User: How does a nanobody grip a site where greasy side chains lie among charged and polar ones, across helices and neighboring strands? The target is an EthD family reductase from the Rhizobium/Agrobacterium group.

Target sequence: MRLAPGKYFLAAGAIWLAMTGAAFAEVTLNVSYSGNSSSHFDRDYYVRMHLPLVQKSWGSYGFEACSAFFPSDDKVGVVAVAVCKFKDKQSLDNAFNSSATAAVLDDVKNFTDLMPNRTISTPF

Starting nanobody: QVQLQESGGGLVQAGGSLRLSCAASGNTSSIKFMGWYRQAPGKEREFVAAINTDGETVYADSVKGRFTISRDNAKNTVYLQMNSLKPEDTAVYYCASLLYDYWGQGTQVTVSS

The two are predicted to dock like this:
């Protein structure tokens, strides 16, 4: 029956379910810091200390990676951006509400006095 | 949507105490880590304190030991107990959801010398 009907793909149906299960909508947590050329933001600490702390804090919650970007012209009103990828929205929500997030939030004072702005986006 | 409403602001003498409340309504399952920010005249908004649903807390250094954040999950309400108040604590205090950028309207706290 697997091939004789031609119209029914029972094995393809099972593969279909596995493929649809793997096609979850990855999400990003975008963290930006508004400021200018006179703002304090320690880029070296952010990349070498803060982002590793983020990995350690959220690594068990479907966290994938964070990358930091620093605008070439800091007169544009943003001094730093991090793009942090998660497996799905539920993973991001669980990670952020975990007890480990307190350490991530407390660490902000070690690299800036700017307030982080957070947005969530899905890939195009 | 989520609506956040602050209360408890006012005028207090230096050294005094004040307790702020923030009640959340609407789809409260989306408000996990909540906290307080403040903005003094002519200054940028700054972080004060935050608390998650499990009671884990974070404080700005300027308020540690003087301010205590707490929450009542059954009432969807977060509290900020402010003790040993100083004139530099004068600001509009905003309740916020840290992840989803929900904000209250703010409540004025004025500490007179």

Expert: It has to cover hydrophobic groups, such as the target's L92, F96, L105 and I120, while leaving partners or water for its K89, D93 and N97. All structures and outcomes here are computed predictions, plausible but untested by measurement. Numbering runs sequentially along each chain rather than following an antibody scheme, and edits are always to the binder.

User: What does V58->S do in CDR2?

Expert: Predicted affinity decreases sharply. Valine rests against the target's A102, L105 and D106, while the serine variant has no reliable placement. A small hydroxyl side chain probably covers this partly greasy helix face poorly.

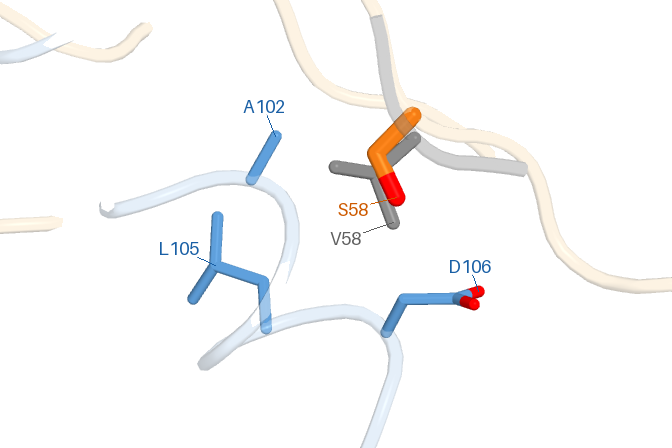
V58->S beside target A102, L105 and D106, with the old side chain gray, the new one orange and target residues blue. These views use one predicted model apiece and draw its polar contacts as dashes; the description keeps to bonds found in a majority of the models.

User: What about D54->S + Y100->T?

Expert: This variant scores far below the starting design. D54 in CDR2 has no consistent contact, but Y100 in CDR3 hydrogen-bonds to the target's K89 and D93 and lies against both and I120. The variant's position is uncertain. Threonine's short reach is a likely cause, though the edits are not separated.

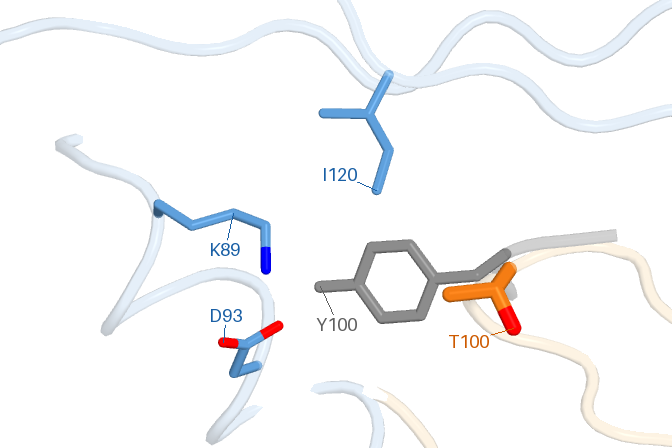
Y100->T with target K89, D93 and I120.

User: And Y100->R alone?

Expert: It is predicted to impair binding severely, with no dependable docking. Arginine could in principle pair with the target's D93, but it brings positive charge near K89 and lacks the aromatic ring that lay on I120.

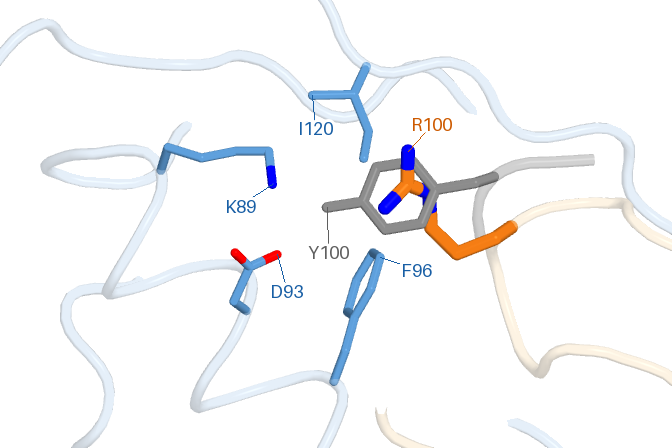
Y100->R among target K89, D93, F96 and I120.

User: How does F33->I + D101->N fare?

Expert: The modelled interface improves, making this the current lead. In CDR1, phenylalanine touched the target's F96, T101 and L105; isoleucine keeps only F96. In CDR3, aspartate grazed the target's R118, whereas neutral asparagine hydrogen-bonds to its backbone.

CDR2 also gains hydrogen bonds, from T53 to the target's N97 and from E56 to its S99 backbone, although binder V58 and L98 lose some packing. A smaller residue at 33 may let the loops settle differently, but either edit could be responsible.

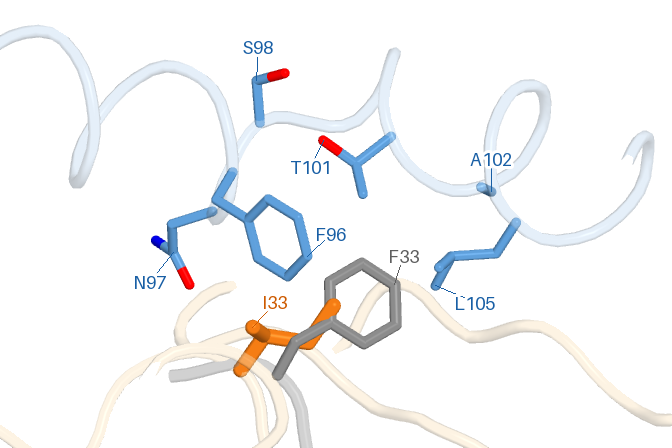
F33->I near target F96, N97, T101 and L105.

User: Building on that, E56->K + Y100->L?

Expert: A large predicted loss follows, and the complex has no clear arrangement. Lysine reverses the charge of a CDR2 residue that bonded to the target's S99 backbone. Leucine cannot supply tyrosine's hydrogen bonds to target K89 and D93. Both changes may hurt.

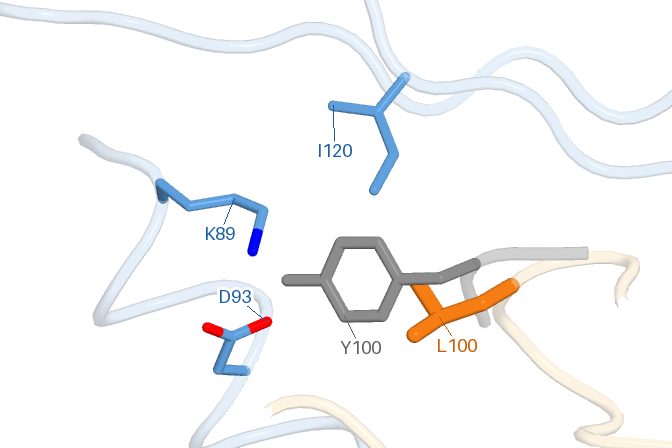
Y100->L facing target K89, D93 and I120.

User: What happens with K32->I in CDR1?

Expert: Predicted affinity increases, and the edit joins the current lead. Lysine lay against the target's N97; isoleucine contacts both N97 and D93. A compact, branched side chain seems to fit this helix surface better than a flexible charged one, even though its neighbors are polar.

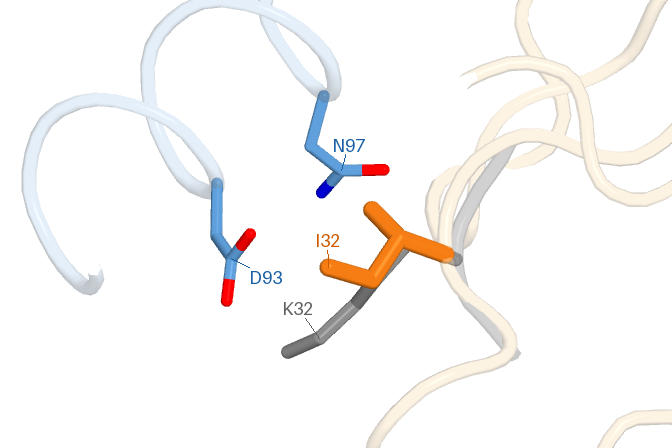
K32->I alongside target D93 and N97.

User: What comes of E56->H + L99->Y?

Expert: The modelled interface deteriorates greatly. Histidine still touches the target's S99 but loses the backbone hydrogen bond. Tyrosine in CDR3 keeps leucine's contacts with target L92, F96 and I120 and adds a hydrogen bond to D93. However, binder Y100 loses its bond to target K89, and binder D61 its salt bridge to K109. The larger ring may disturb its surroundings, though histidine could share the blame.

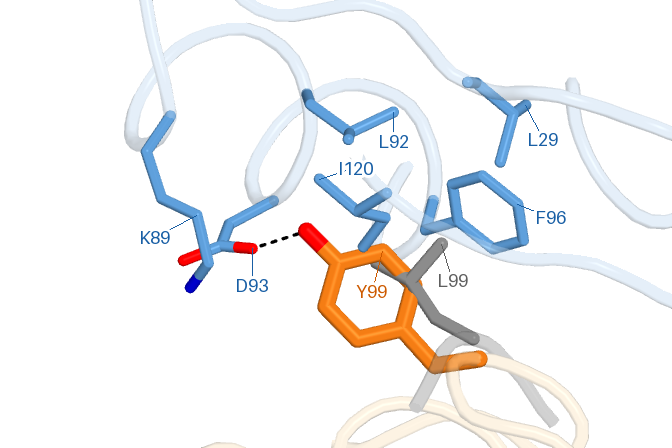
L99->Y with target L92, D93, F96 and I120.

User: How about E56->S + Y100->D?

Expert: The pair scores far below the current lead and cannot be placed with confidence. Serine shortens the side chain that reached the target's S99. Aspartate removes the ring beside target K89 and I120, and may be repelled by D93.

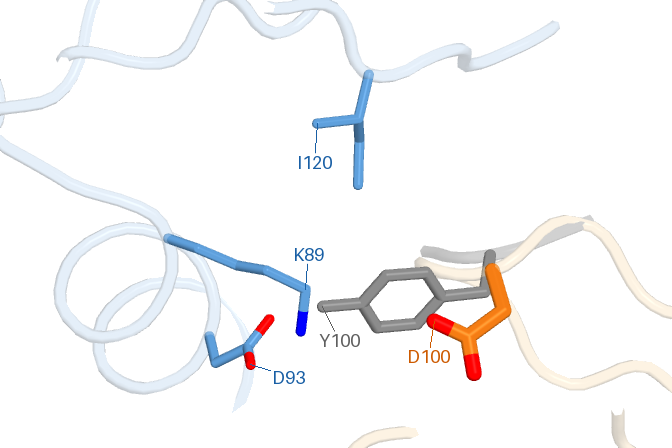
Y100->D, laid onto the earlier design's pose, with target K89, D93 and I120.

User: What does L99->I + N101->A do?

Expert: Predicted affinity falls steeply, leaving no trustworthy pose. Leucine sat against the target's L92, F96 and I120; isoleucine is equally greasy but branches nearer the backbone, which may spoil that fit. Alanine also gives up the side-chain bond to the target's R118 backbone, so shape alone cannot be blamed.

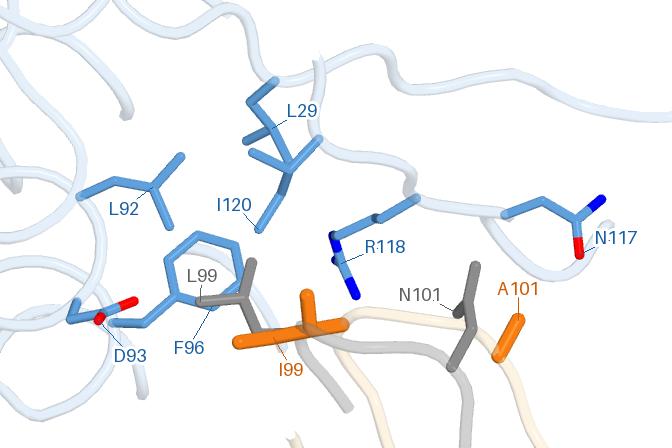
L99->I + N101->A near target L92, F96, R118 and I120.

User: And Y59->F in CDR2?

Expert: Predicted binding is essentially unchanged, so the current lead stays. Either ring only brushes the target's D106, suggesting that the hydroxyl contributes little. The salt bridge from binder D61 to target K109 disappears without evident cost.

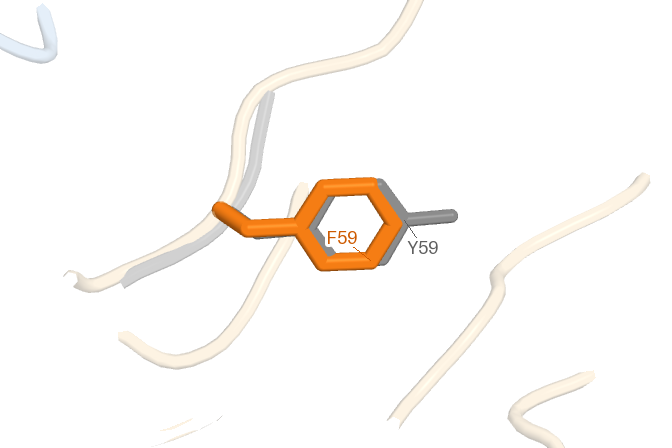
Y59->F, with no target residue close enough to draw.

User: What about Y59->R + Y100->G?

Expert: Together they are predicted to impair binding. Arginine, like tyrosine, hardly reaches the target's D106. Glycine forms a backbone-to-backbone hydrogen bond with target R118 but gives up the contacts with K89, D93 and I120. That loss is the likelier cause, though the contacts do not explain why this variant suffers less than the earlier ones lacking Y100.

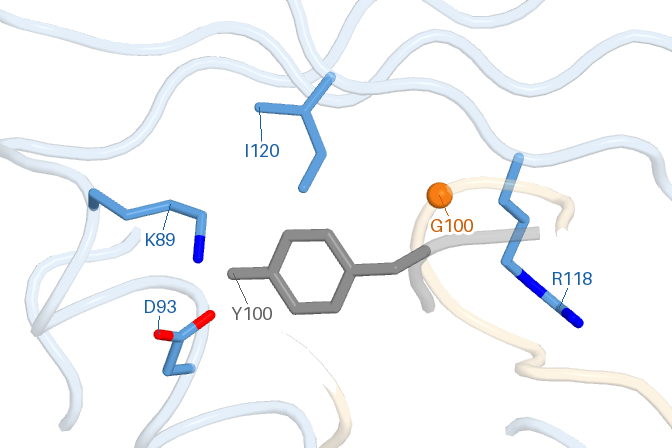
Y100->G with target K89, D93, R118 and I120.

User: How does V58->Q + L99->F turn out?

Expert: It brings a heavy predicted loss, with no settled binding position. Glutamine puts a longer, polar group where valine met the target's A102. Phenylalanine puts a rigid ring where leucine met target L92, F96 and I120. Either could be a poor fit.

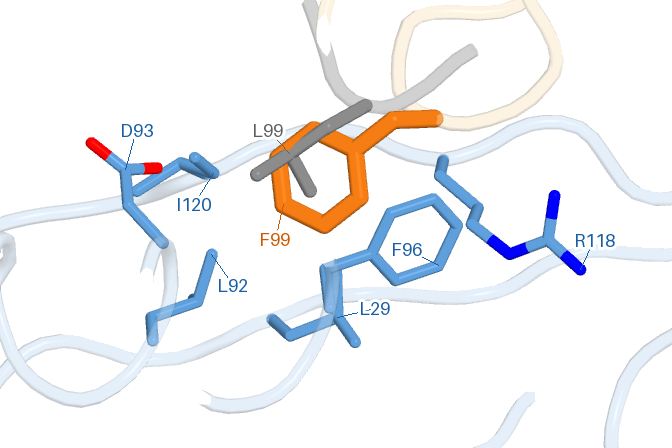
L99->F amid target L92, F96 and I120.

User: And T53->L + L99->A?

Expert: This variant scores well below the current lead, a large drop, and its docking is unresolved. T53 in CDR2 bonded to the target's N97 through both backbone and side chain, and leucine has no hydroxyl to offer. Alanine is probably too short to cover target L92, F96 and I120.

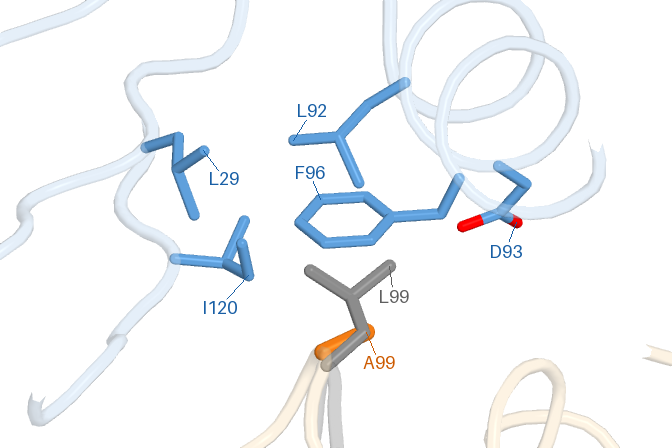
L99->A opposite target L92, F96 and I120.

User: What does Y59->V change?

Expert: It scores about level with the current lead and is not carried forward. The faint contact with the target's D106 goes, while binder V58 picks up target L105. Position 59 appears too peripheral to need a ring.

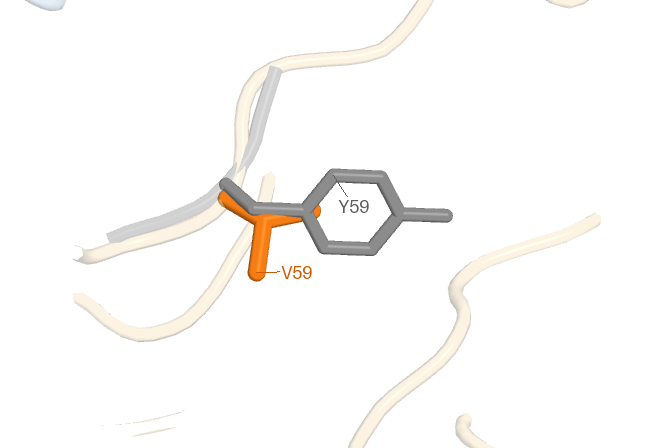
Y59->V, with no target residue near enough to show.

User: What about I33->V + E56->D?

Expert: The result is a predicted gain, and this becomes the current lead. Both side chains shrink by a carbon. Valine still meets the target's F96, and aspartate still meets S99, though without the backbone hydrogen bond. Binder L98 regains contact with target F96. Trimming may allow closer seating, but neither edit can be credited individually.

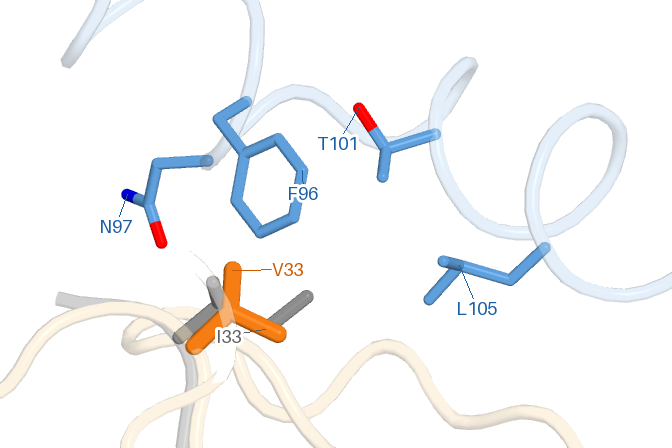
I33->V near target F96, N97, T101 and L105.

User: How does A50->P + Y100->V compare?

Expert: The modelled interface deteriorates. Proline in CDR2 presses on the target's L105, which alanine only skimmed. But valine scarcely reaches target I120 and loses the bonds to K89 and D93, while binder L99 loses target L92. The added packing apparently cannot make up for this.

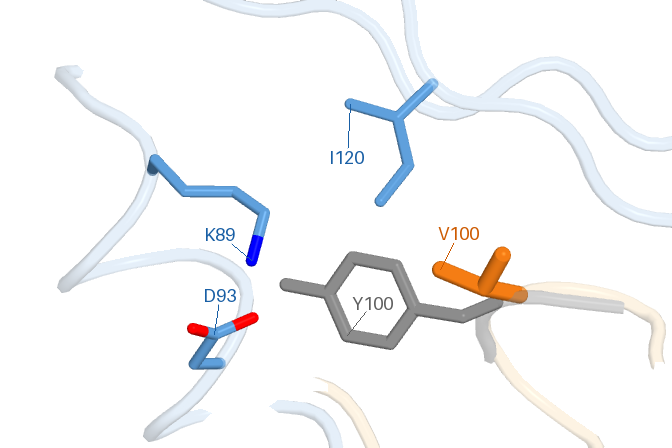
Y100->V with target K89, D93 and I120.

User: And A50->V + D56->M?

Expert: Predicted affinity decreases. Valine, like alanine, only grazes the target's L105. Methionine extends beyond target S99 to T101 and A102, but binder L98 loses its contact with L105. Extra bulk in CDR2 may shift the CDR3 packing, though the contacts leave the cause open.

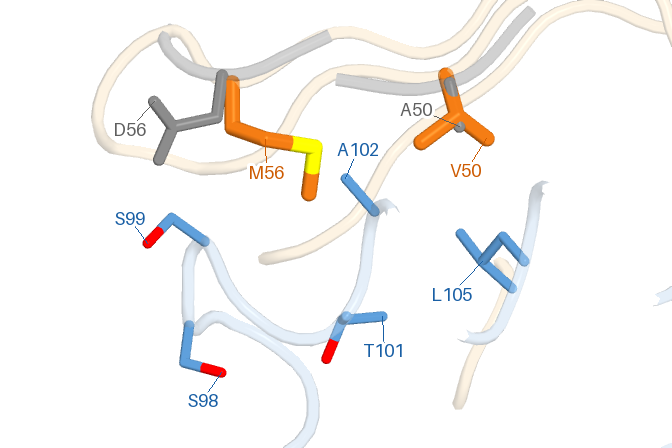
A50->V + D56->M near target S99, T101, A102 and L105.

User: What does L98->W do in CDR3?

Expert: It is predicted to impair binding greatly. Leucine bridged the target's F96 and L105 and made a backbone hydrogen bond to R118. Tryptophan lies against L105 and R118, losing both F96 and that bond, and binder Y100 loses its bond to target D93. The indole is probably too bulky to sit where leucine does.

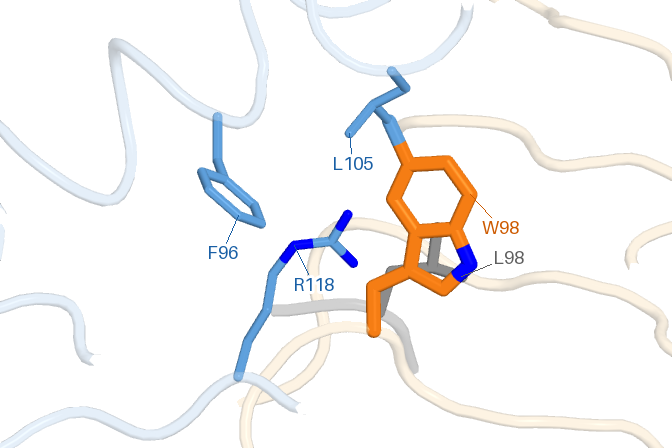
L98->W with target F96, L105 and R118.

User: And L98->N?

Expert: The variant scores far below the current lead. Asparagine keeps contact with the target's F96 and the backbone bond to R118, but loses L105. The binder shifts, giving up Y100's packing on target K89 and D61's salt bridge to K109. Although close to leucine in size, a polar amide seems ill suited to this hydrophobic spot.

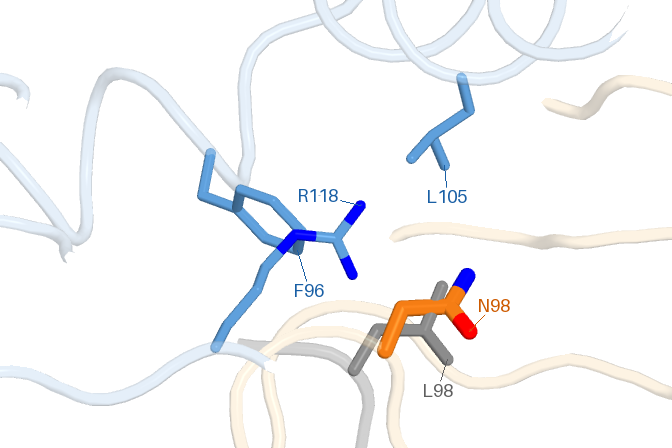
L98->N with target F96, L105 and R118.

User: Which design is best overall?

Expert: The one carrying K32->I + F33->V + E56->D + D101->N. It scores far above the starting design, and its interface is predicted with confidence.

Final sequence: QVQLQESGGGLVQAGGSLRLSCAASGNTSSIIVMGWYRQAPGKEREFVAAINTDGDTVYADSVKGRFTISRDNAKNTVYLQMNSLKPEDTAVYYCASLLYNYWGQGTQVTVSS

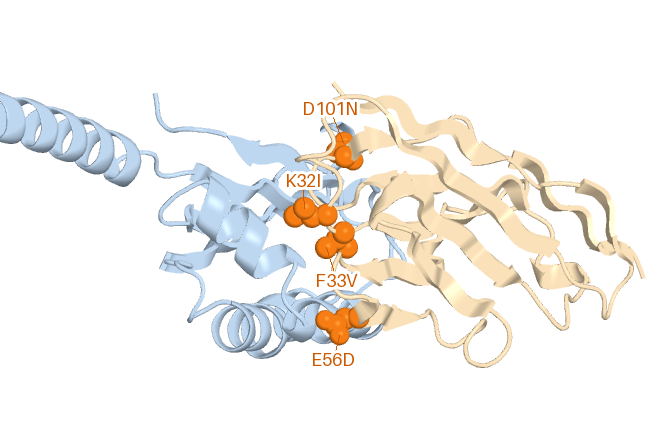
The final complex, with the target pale blue, the binder pale orange and side chains that differ from the start as orange spheres.

User: So what does this target want from a binder?

Expert: The predictions favor a CDR3 core of L98, L99 and Y100. The leucines cover the target's L92, F96, L105 and I120, and tyrosine combines a ring for packing with hydrogen bonds to K89 and D93. Every variant that replaces one of them scores lower, although position 99 only ever changes alongside another edit.

Around that core, they favor compact hydrophobic side chains on the target's helices: I32 against D93 and N97, V33 against F96, and V58 against A102 and L105. The best design also uses polar N52 and T53 to bond to target N97, a short D56 beside S99, and N101 to bond to N117 on the strand. Framework Y37, R45 and W103 cover target M115, though no edit probes them. Position 59 tolerates phenylalanine or valine.

The predictions argue against a bulky ring or polar amide at 98, serine at 58, reshaping 99 and giving up tyrosine at 100. Added contacts are no guarantee of a predicted gain, particularly when that core loses some of its own.